# Reading a nanobody interface through its substitutions

The target, a flavin reductase like domain-containing protein from a Planctomycetaceae bacterium: MPIDHEPIDRVFKMTDREVWIVTAGHPARRGGLLATWVMQASIDRQSPVVLVGIAPNHFTRELVDETGAFAAHLLRPDQIDLAIKFALFSGRQMDKLAGLDLSEKETGSPVIHDTLCWLDCRVFARLDAGDRVFFWADVVRGEKRDDSRPLTEWQVMSHADDQTRAQLLADRQSDVKQQRPKGRAWRDNLPVFLTP

The starting binder, a 124-residue nanobody: EVQLVESGGGLVQPGGSLRLSCAASGRTDGDNPMGWYRQAPGKGRELVAGIYGSGIPYGYADSVKGRFTISRDNAKNTLYLQMNSLRPEDTAVYYCAFFAPDPGVYGFGFDFYWGQGTLVTVSS

Co-folded model of the target and the binder:
Amino acid sequence: MPIDHEPIDRVFKMTDREVWIVTAGHPARRGGLLATWVMQASIDRQSPVVLVGIAPNHFTRELVDETGAFAAHLLRPDQIDLAIKFALFSGRQMDKLAGLDLSEKETGSPVIHDTLCWLDCRVFARLDAGDRVFFWADVVRGEKRDDSRPLTEWQVMSHADDQTRAQLLADRQSDVKQQRPKGRAWRDNLPVFLTP
Amino acid sequence: EVQLVESGGGLVQPGGSLRLSCAASGRTDGDNPMGWYRQAPGKGRELVAGIYGSGIPYGYADSVKGRFTISRDNAKNTLYLQMNSLRPEDTAVYYCAFFAPDPGVYGFGFDFYWGQGTLVTVSS
Repeated sequence: MPIDHEPIDRVFKMTDREVWIVTAGHPARRGGLLATWVMQASIDRQSPVVLVGIAPNHFTRELVDETGAFAAHLLRPDQIDLAIKFALFSGRQMDKLAGLDLSEKETGSPVIHDTLCWLDCRVFARLDAGDRVFFWADVVRGEKRDDSRPLTEWQVMSHADDQTRAQLLADRQSDVKQQRPKGRAWRDNLPVFLTP
Repeated sequence: EVQLVESGGGLVQPGGSLRLSCAASGRTDGDNPMGWYRQAPGKGRELVAGIYGSGIPYGYADSVKGRFTISRDNAKNTLYLQMNSLRPEDTAVYYCAFFAPDPGVYGFGFDFYWGQGTLVTVSS
């Protein structure tokens, strides 16, 4: 029963999401990535929670597992080069945070000051869902630094040059190739408490 | 397939105006983003302005802000670029772009459909 992908593709491409930089680690071993899977996961003001999904093969996921924490940042529309840096380069091979104005807040996660806003987050729950590891985290501090609207995925893609767009596509295709068997294995062997 | 045909380019003096049009045909709808790009000789293609399917602009290059206006008429499947106060550095081939999903991935993996381009020369 083949899926007709075209209508589904059009739904997913109608939306334009804010991009976040998720950072983790400590001074000797740190990194971050560009993410769109960051969601407010509570409505109770007394208990602010975020949910982040990170691919298991990404360096930042390892750092979050090591520290139990991360920082999440929205970007201003004029920060496209910073977004591309975190989308393209691996923290395994370069320190993407070098040269940025950083601080540590409650969790020790590196916070990038020159951003639209940041949230300092402490992980309290984790689910390995095959092609993603999901982390629920308490927001323990945060700051909004600017009134502009957040930078979005379409703005990043529209401003990227042809070489950058091609590399981003290639990276995403490589991710799907690596992640597909993990997702299939997870679906084939779902824990009983997750089945409907 | 989507086909894009640009028109409206030409030779113009500094300070002049041009309006570019891009007629889209084939399988199109009003919910895909579109954009104008330009490529000067020996340079890469750069975004001039982007527009959502809703008609809201989202990305003007700094060098064109206040001088260029992107718009679309979804009933006619046509994208426009009004270029005012033209400068010699605006000389380039201007391309219309239509962004469609890549069939293998979601997110940053869009297929980009391009027109043939229309030349704009700003010179005395």

The site was mostly helical, taking in target residues from His5 to Lys13, Glu153 to His159, and Asp162 to Val176. Leu34 joined from a strand, and Asp16, Val19, Thr36 and Thr152 from loops. Numbering runs sequentially along each chain, without an antibody scheme.

Every structure and outcome here was computed, not measured. Each trial changed the current lead, meaning the best design up to that point, and was compared with it.

## 1. Y52R

Y52R probably made a worse binder and was not kept. In CDR2, Tyr52 had hydrogen-bonded to target Asp16 and packed against both Asp16 and Trp154. Arginine might seem a natural partner for aspartate, but the variant could not be placed reliably on the target. A flexible, charged chain was perhaps a poor substitute for a ring that served two neighbors.

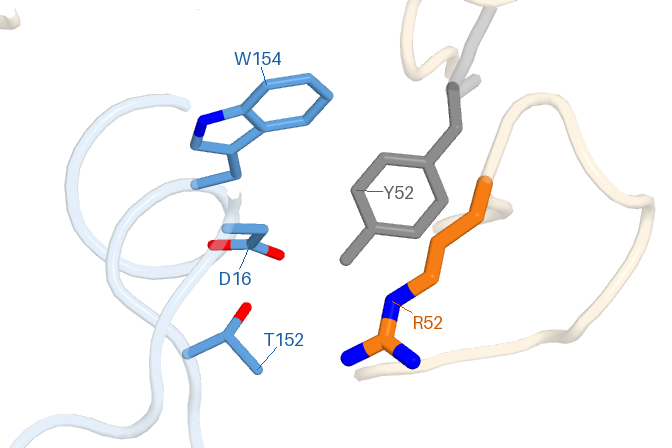
Y52R beside target Asp16, Thr152 and Trp154, with the old side chain gray, the new one orange and target residues blue. The close-ups each come from a single predicted structure, whose polar contacts are dashed; a bond that most other predictions lack is treated as absent in the text.

## 2. Y106H

Relative to the current lead, Y106H was predicted to disfavor complex formation. Tyr106, in CDR3, had packed against target Asp9 and Phe12 and hydrogen-bonded to Asp9. The histidine variant had no dependable pose. Its smaller, more polar ring may have lacked the reach to do both jobs.

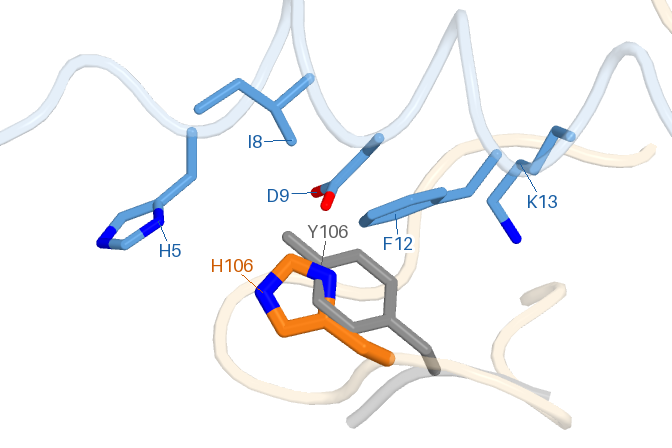
Y106H with target His5, Ile8, Asp9, Phe12 and Lys13.

## 3. D111Y

For D111Y, the prediction was a gain of affinity, and it became the current lead. Asp111, in CDR3, had made no consistent target contact, whereas tyrosine packed against target Leu169. Binder Asp29 also gained a salt bridge to target Lys13, and binder Phe110 reached target Met157, while binder Tyr58 lost its packing on target Gln155. Removing an unpaired charge near a hydrophobic surface may have mattered as much as adding the ring.

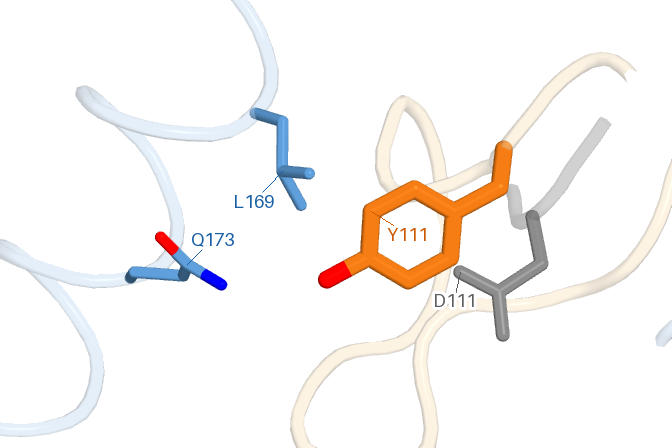
D111Y near target Leu169 and Gln173.

## 4. D31V

Here D31V kept predicted binding about steady, so the lead stood. Asp31, in CDR1, had packed against target Arg10 and formed a salt bridge with it. Valine kept only the packing, which suggested that this ion pair contributed little.

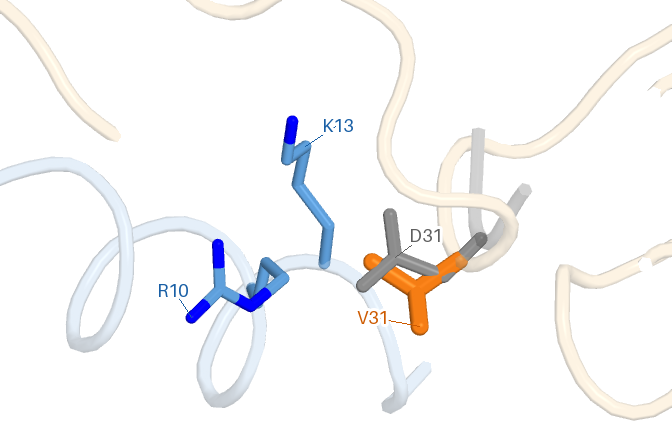
D31V near target Arg10 and Lys13.

## 5. G109R

G109R probably weakened binding and was set aside. Gly109, in CDR3, had only grazed target Leu169. Arginine hydrogen-bonded to the backbone of target Lys13 and Thr15 and packed against Lys13 and Trp154. Binder Ala100, Pro101 and Pro103 also found new contacts, but binder Asp29, Asn32 and Pro101 all lost theirs with Lys13. Fitting a long cation beside that lysine may have disrupted more than it added.

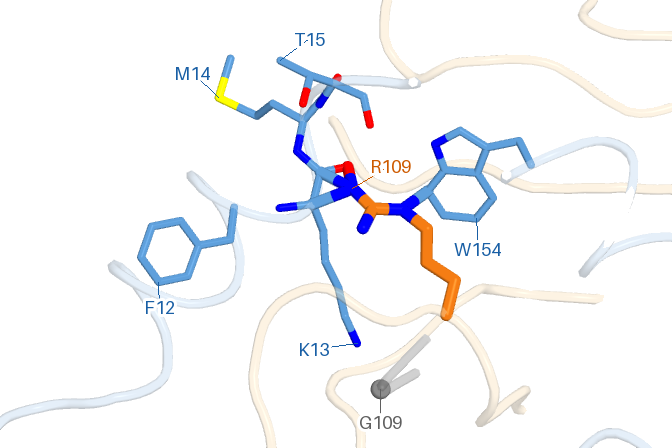
G109R near target Phe12, Lys13, Met14, Thr15 and Trp154, with the old binder laid onto the new pose.

## 6. F108S

Compared with the current lead, F108S seemed to disfavor the modelled complex strongly. Phe108, in CDR3, had nestled among target Leu34, Glu153, Val156, Met157, Leu168 and Arg172. With serine, no reliable pose emerged. A small polar side chain would presumably leave this largely hydrophobic pocket unfilled.

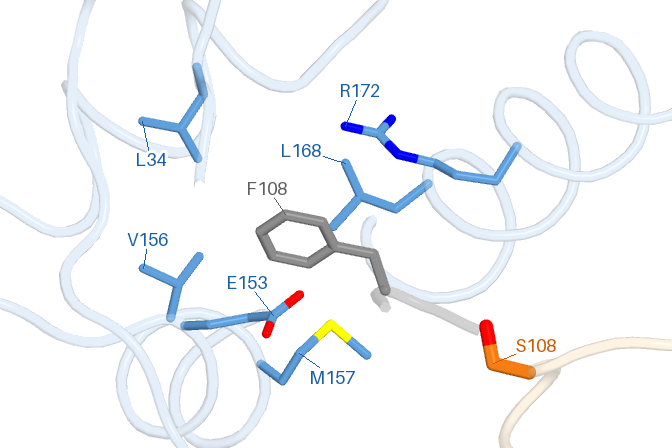
F108S laid onto the earlier design's pose, among target Leu34, Glu153, Val156, Met157, Leu168 and Arg172.

## 7. D29E

The prediction for D29E was essentially no change in affinity, and Asp29 stayed. This CDR1 residue had packed against target Arg10 and paired with Lys13, while lying close to the like charge of Glu6. Glutamate kept both favorable contacts and was no longer close to Glu6, without evident benefit. Either acid appeared to suit the position.

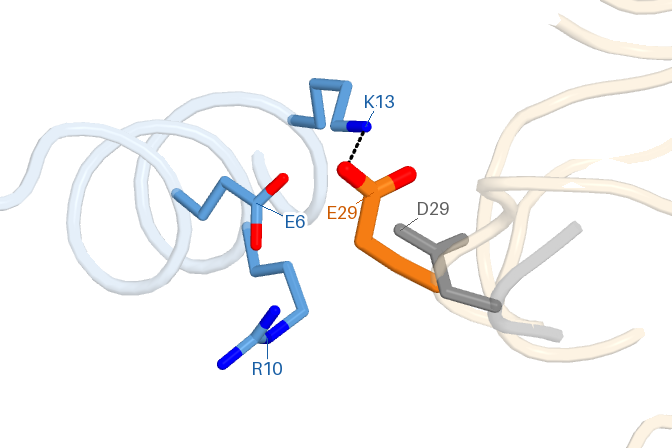
D29E with target Glu6, Arg10 and Lys13.

## 8. F108E

Here F108E lowered predicted binding sharply. The ring's packing in the pocket around target Leu34, Val156 and Met157 gave way to an uncertain pose. Glutamate could in principle pair with target Arg172, but it would also bring a charge among hydrophobic side chains and near Glu153. As with serine, loss of the nonpolar bulk was the simplest explanation.

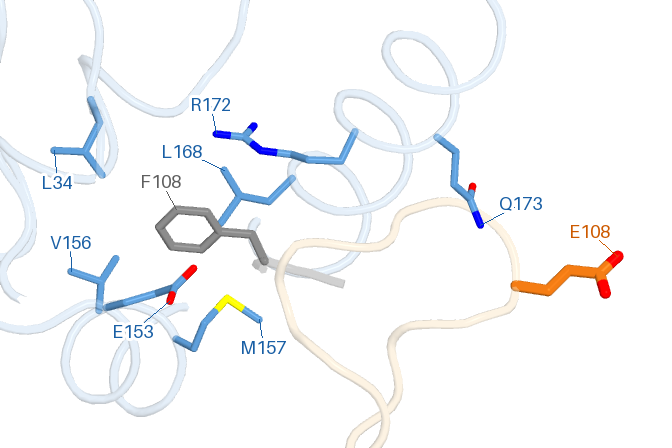
F108E laid onto the earlier design's pose, among target Leu34, Glu153, Val156, Met157, Leu168, Arg172 and Gln173.

## 9. D31S

D31S was probably a neutral change and was not adopted. Like valine, serine kept the packing against target Arg10 but gave up the salt bridge. Binder Asp29 also lost its bridge to target Lys13. Position 31 thus seemed to accept acidic, polar and nonpolar side chains alike.

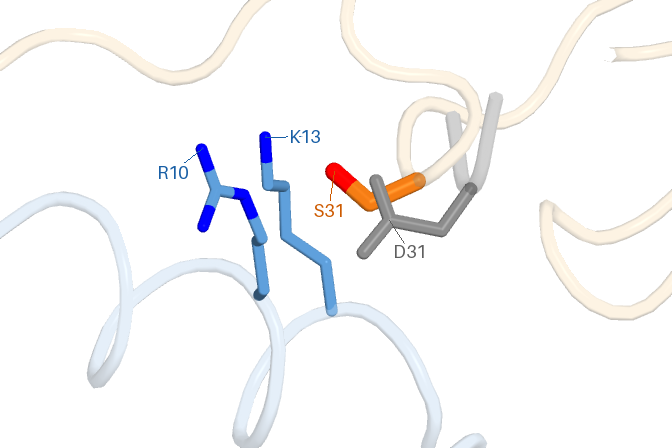
D31S near target Arg10 and Lys13.

## 10. Y111Q

Relative to the current lead, Y111Q seemed to leave predicted complex formation unaffected, so Tyr111 remained. Glutamine only brushed target Leu169, where tyrosine had packed. Binder Pro101 gained contact with target Asp9, while binder Asp29 and Asn32 let go of target Lys13, and binder Phe110 of target Met157. Since glutamine did about as well as tyrosine, the earlier gain probably owed more to losing aspartate than to aromatic packing.

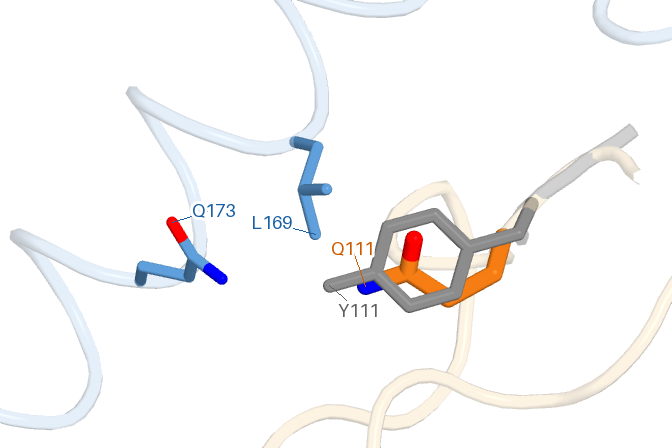
Y111Q near target Leu169 and Gln173.

## 11. P33G

For P33G, the predicted outcome was a gain of affinity, and it joined D111Y in the current lead. Pro33, in CDR1, had packed against target Trp154, which glycine scarcely reached. Binder Arg45 gained a salt bridge to target Asp162, while binder Asp29 lost its bridge to target Lys13. The local contacts did not explain the gain, though a freer backbone may have let the binder settle differently.

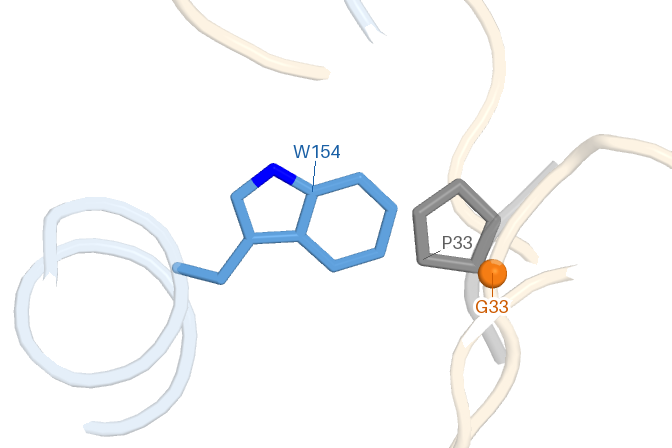
P33G beside target Trp154.

## 12. Y106N

Here Y106N greatly lowered predicted binding. In this lead, Tyr106 had hydrogen-bonded to target His5 and packed against His5, Ile8, Asp9 and Phe12. The asparagine variant could not be positioned with confidence. An amide can form hydrogen bonds, but this short one probably could not cover the helix face as tyrosine had.

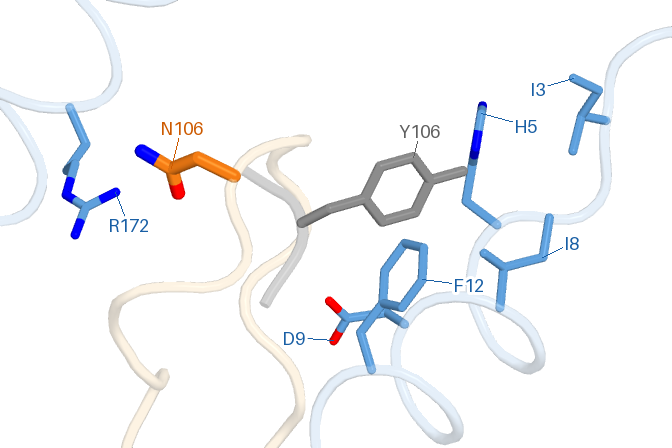
Y106N laid onto the earlier design's pose, near target Ile3, His5, Ile8, Asp9, Phe12 and Arg172.

## 13. F110I

F110I probably made a far worse binder. Phe110, in CDR3, had packed against target Lys13 and Trp154, whereas isoleucine packed only against Met157. The bridge from binder Arg45 to target Asp162 also disappeared. Hydrophobicity alone was apparently insufficient: a branched side chain lacks the flat face that can lie against a tryptophan or a lysine's carbon chain.

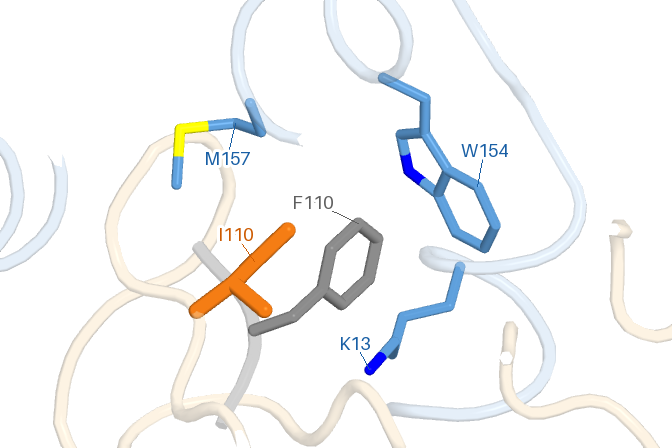
F110I with target Lys13, Trp154 and Met157.

## 14. D102W

Against the current lead, D102W was predicted to favor complex formation, and it was carried forward. Asp102, in CDR3, had packed only against target Leu169, whereas tryptophan spread across Met157, Leu168, Leu169 and Arg172. Binder Asp29 regained its bridge to target Lys13, although binder Arg45 lost target Asp162 and binder Phe108 lost target Arg172. A broad ring plausibly suited this mostly nonpolar patch better than a small acid.

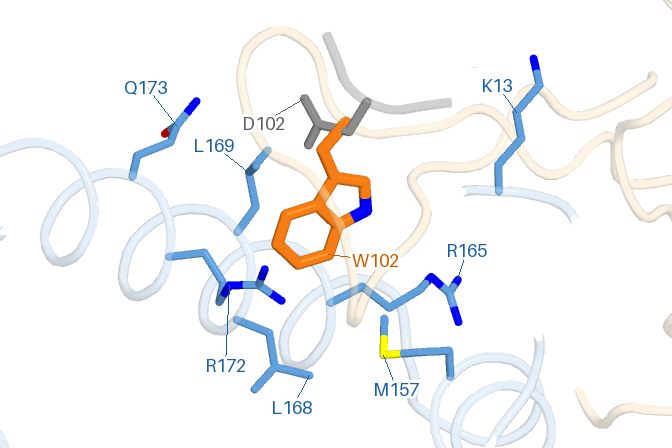
D102W with target Lys13, Met157, Arg165, Leu168, Leu169, Arg172 and Gln173.

## 15. Y106N

For Y106N, now tried with Trp102 present, the prediction was again a large loss of affinity. Tyr106 had packed against target Ile8, Asp9 and Phe12 and hydrogen-bonded to Asp9, and asparagine once more left the pose unresolved. The added packing at position 102 apparently could not make up for the missing tyrosine.

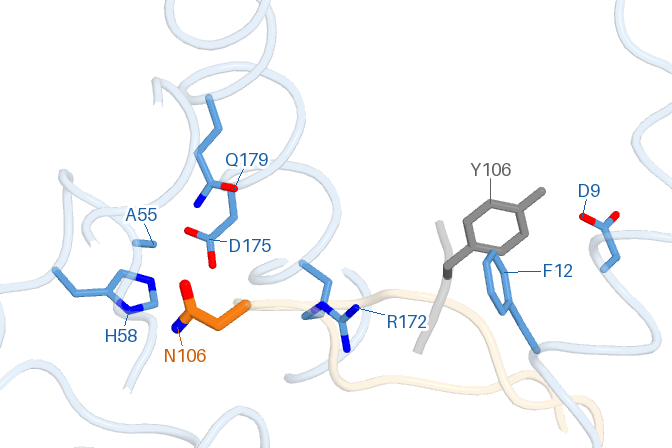
Y106N laid onto the earlier design's pose, with target Asp9, Phe12, Ala55, His58, Arg172, Asp175 and Gln179.

## What the target wants from a binder

The best design overall carried P33G+D102W+D111Y: EVQLVESGGGLVQPGGSLRLSCAASGRTDGDNGMGWYRQAPGKGRELVAGIYGSGIPYGYADSVKGRFTISRDNAKNTLYLQMNSLRPEDTAVYYCAFFAPWPGVYGFGFYFYWGQGTLVTVSS

It was predicted to bind far better than the starting nanobody, although its modelled interface was only moderately certain.

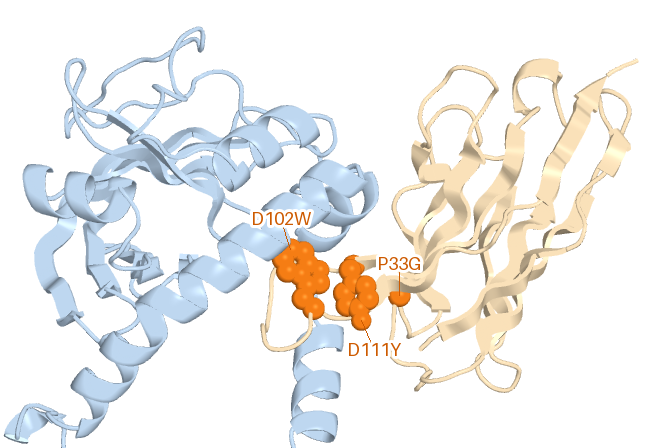
The final complex, with the target pale blue, the binder pale orange and side chains that differ from the start as orange spheres.

The predictions favored an interface carried by the binder's aromatic side chains. Phe108 filled the pocket at target Leu34, Val156 and Met157, while Trp102 covered the adjoining Leu168 and Leu169. Phe110 and Tyr52 both lay against target Trp154, with Tyr52 also hydrogen-bonding to Asp16. Tyr106 combined packing on target Ile8 and Phe12 with a hydrogen bond to Asp9.

Other binder positions appeared more forgiving. Position 31 did not need its charge, position 29 took either acid, and position 111 accepted tyrosine or glutamine. Glycine was preferred to proline at 33, for reasons that remained unclear.

The predictions argued against arginine at binder positions 52 and 109, and against aspartate at 102 and 111, near target Leu169. Above all, they disfavored trading the rings at 106, 108 and 110 for smaller, polar or branched side chains.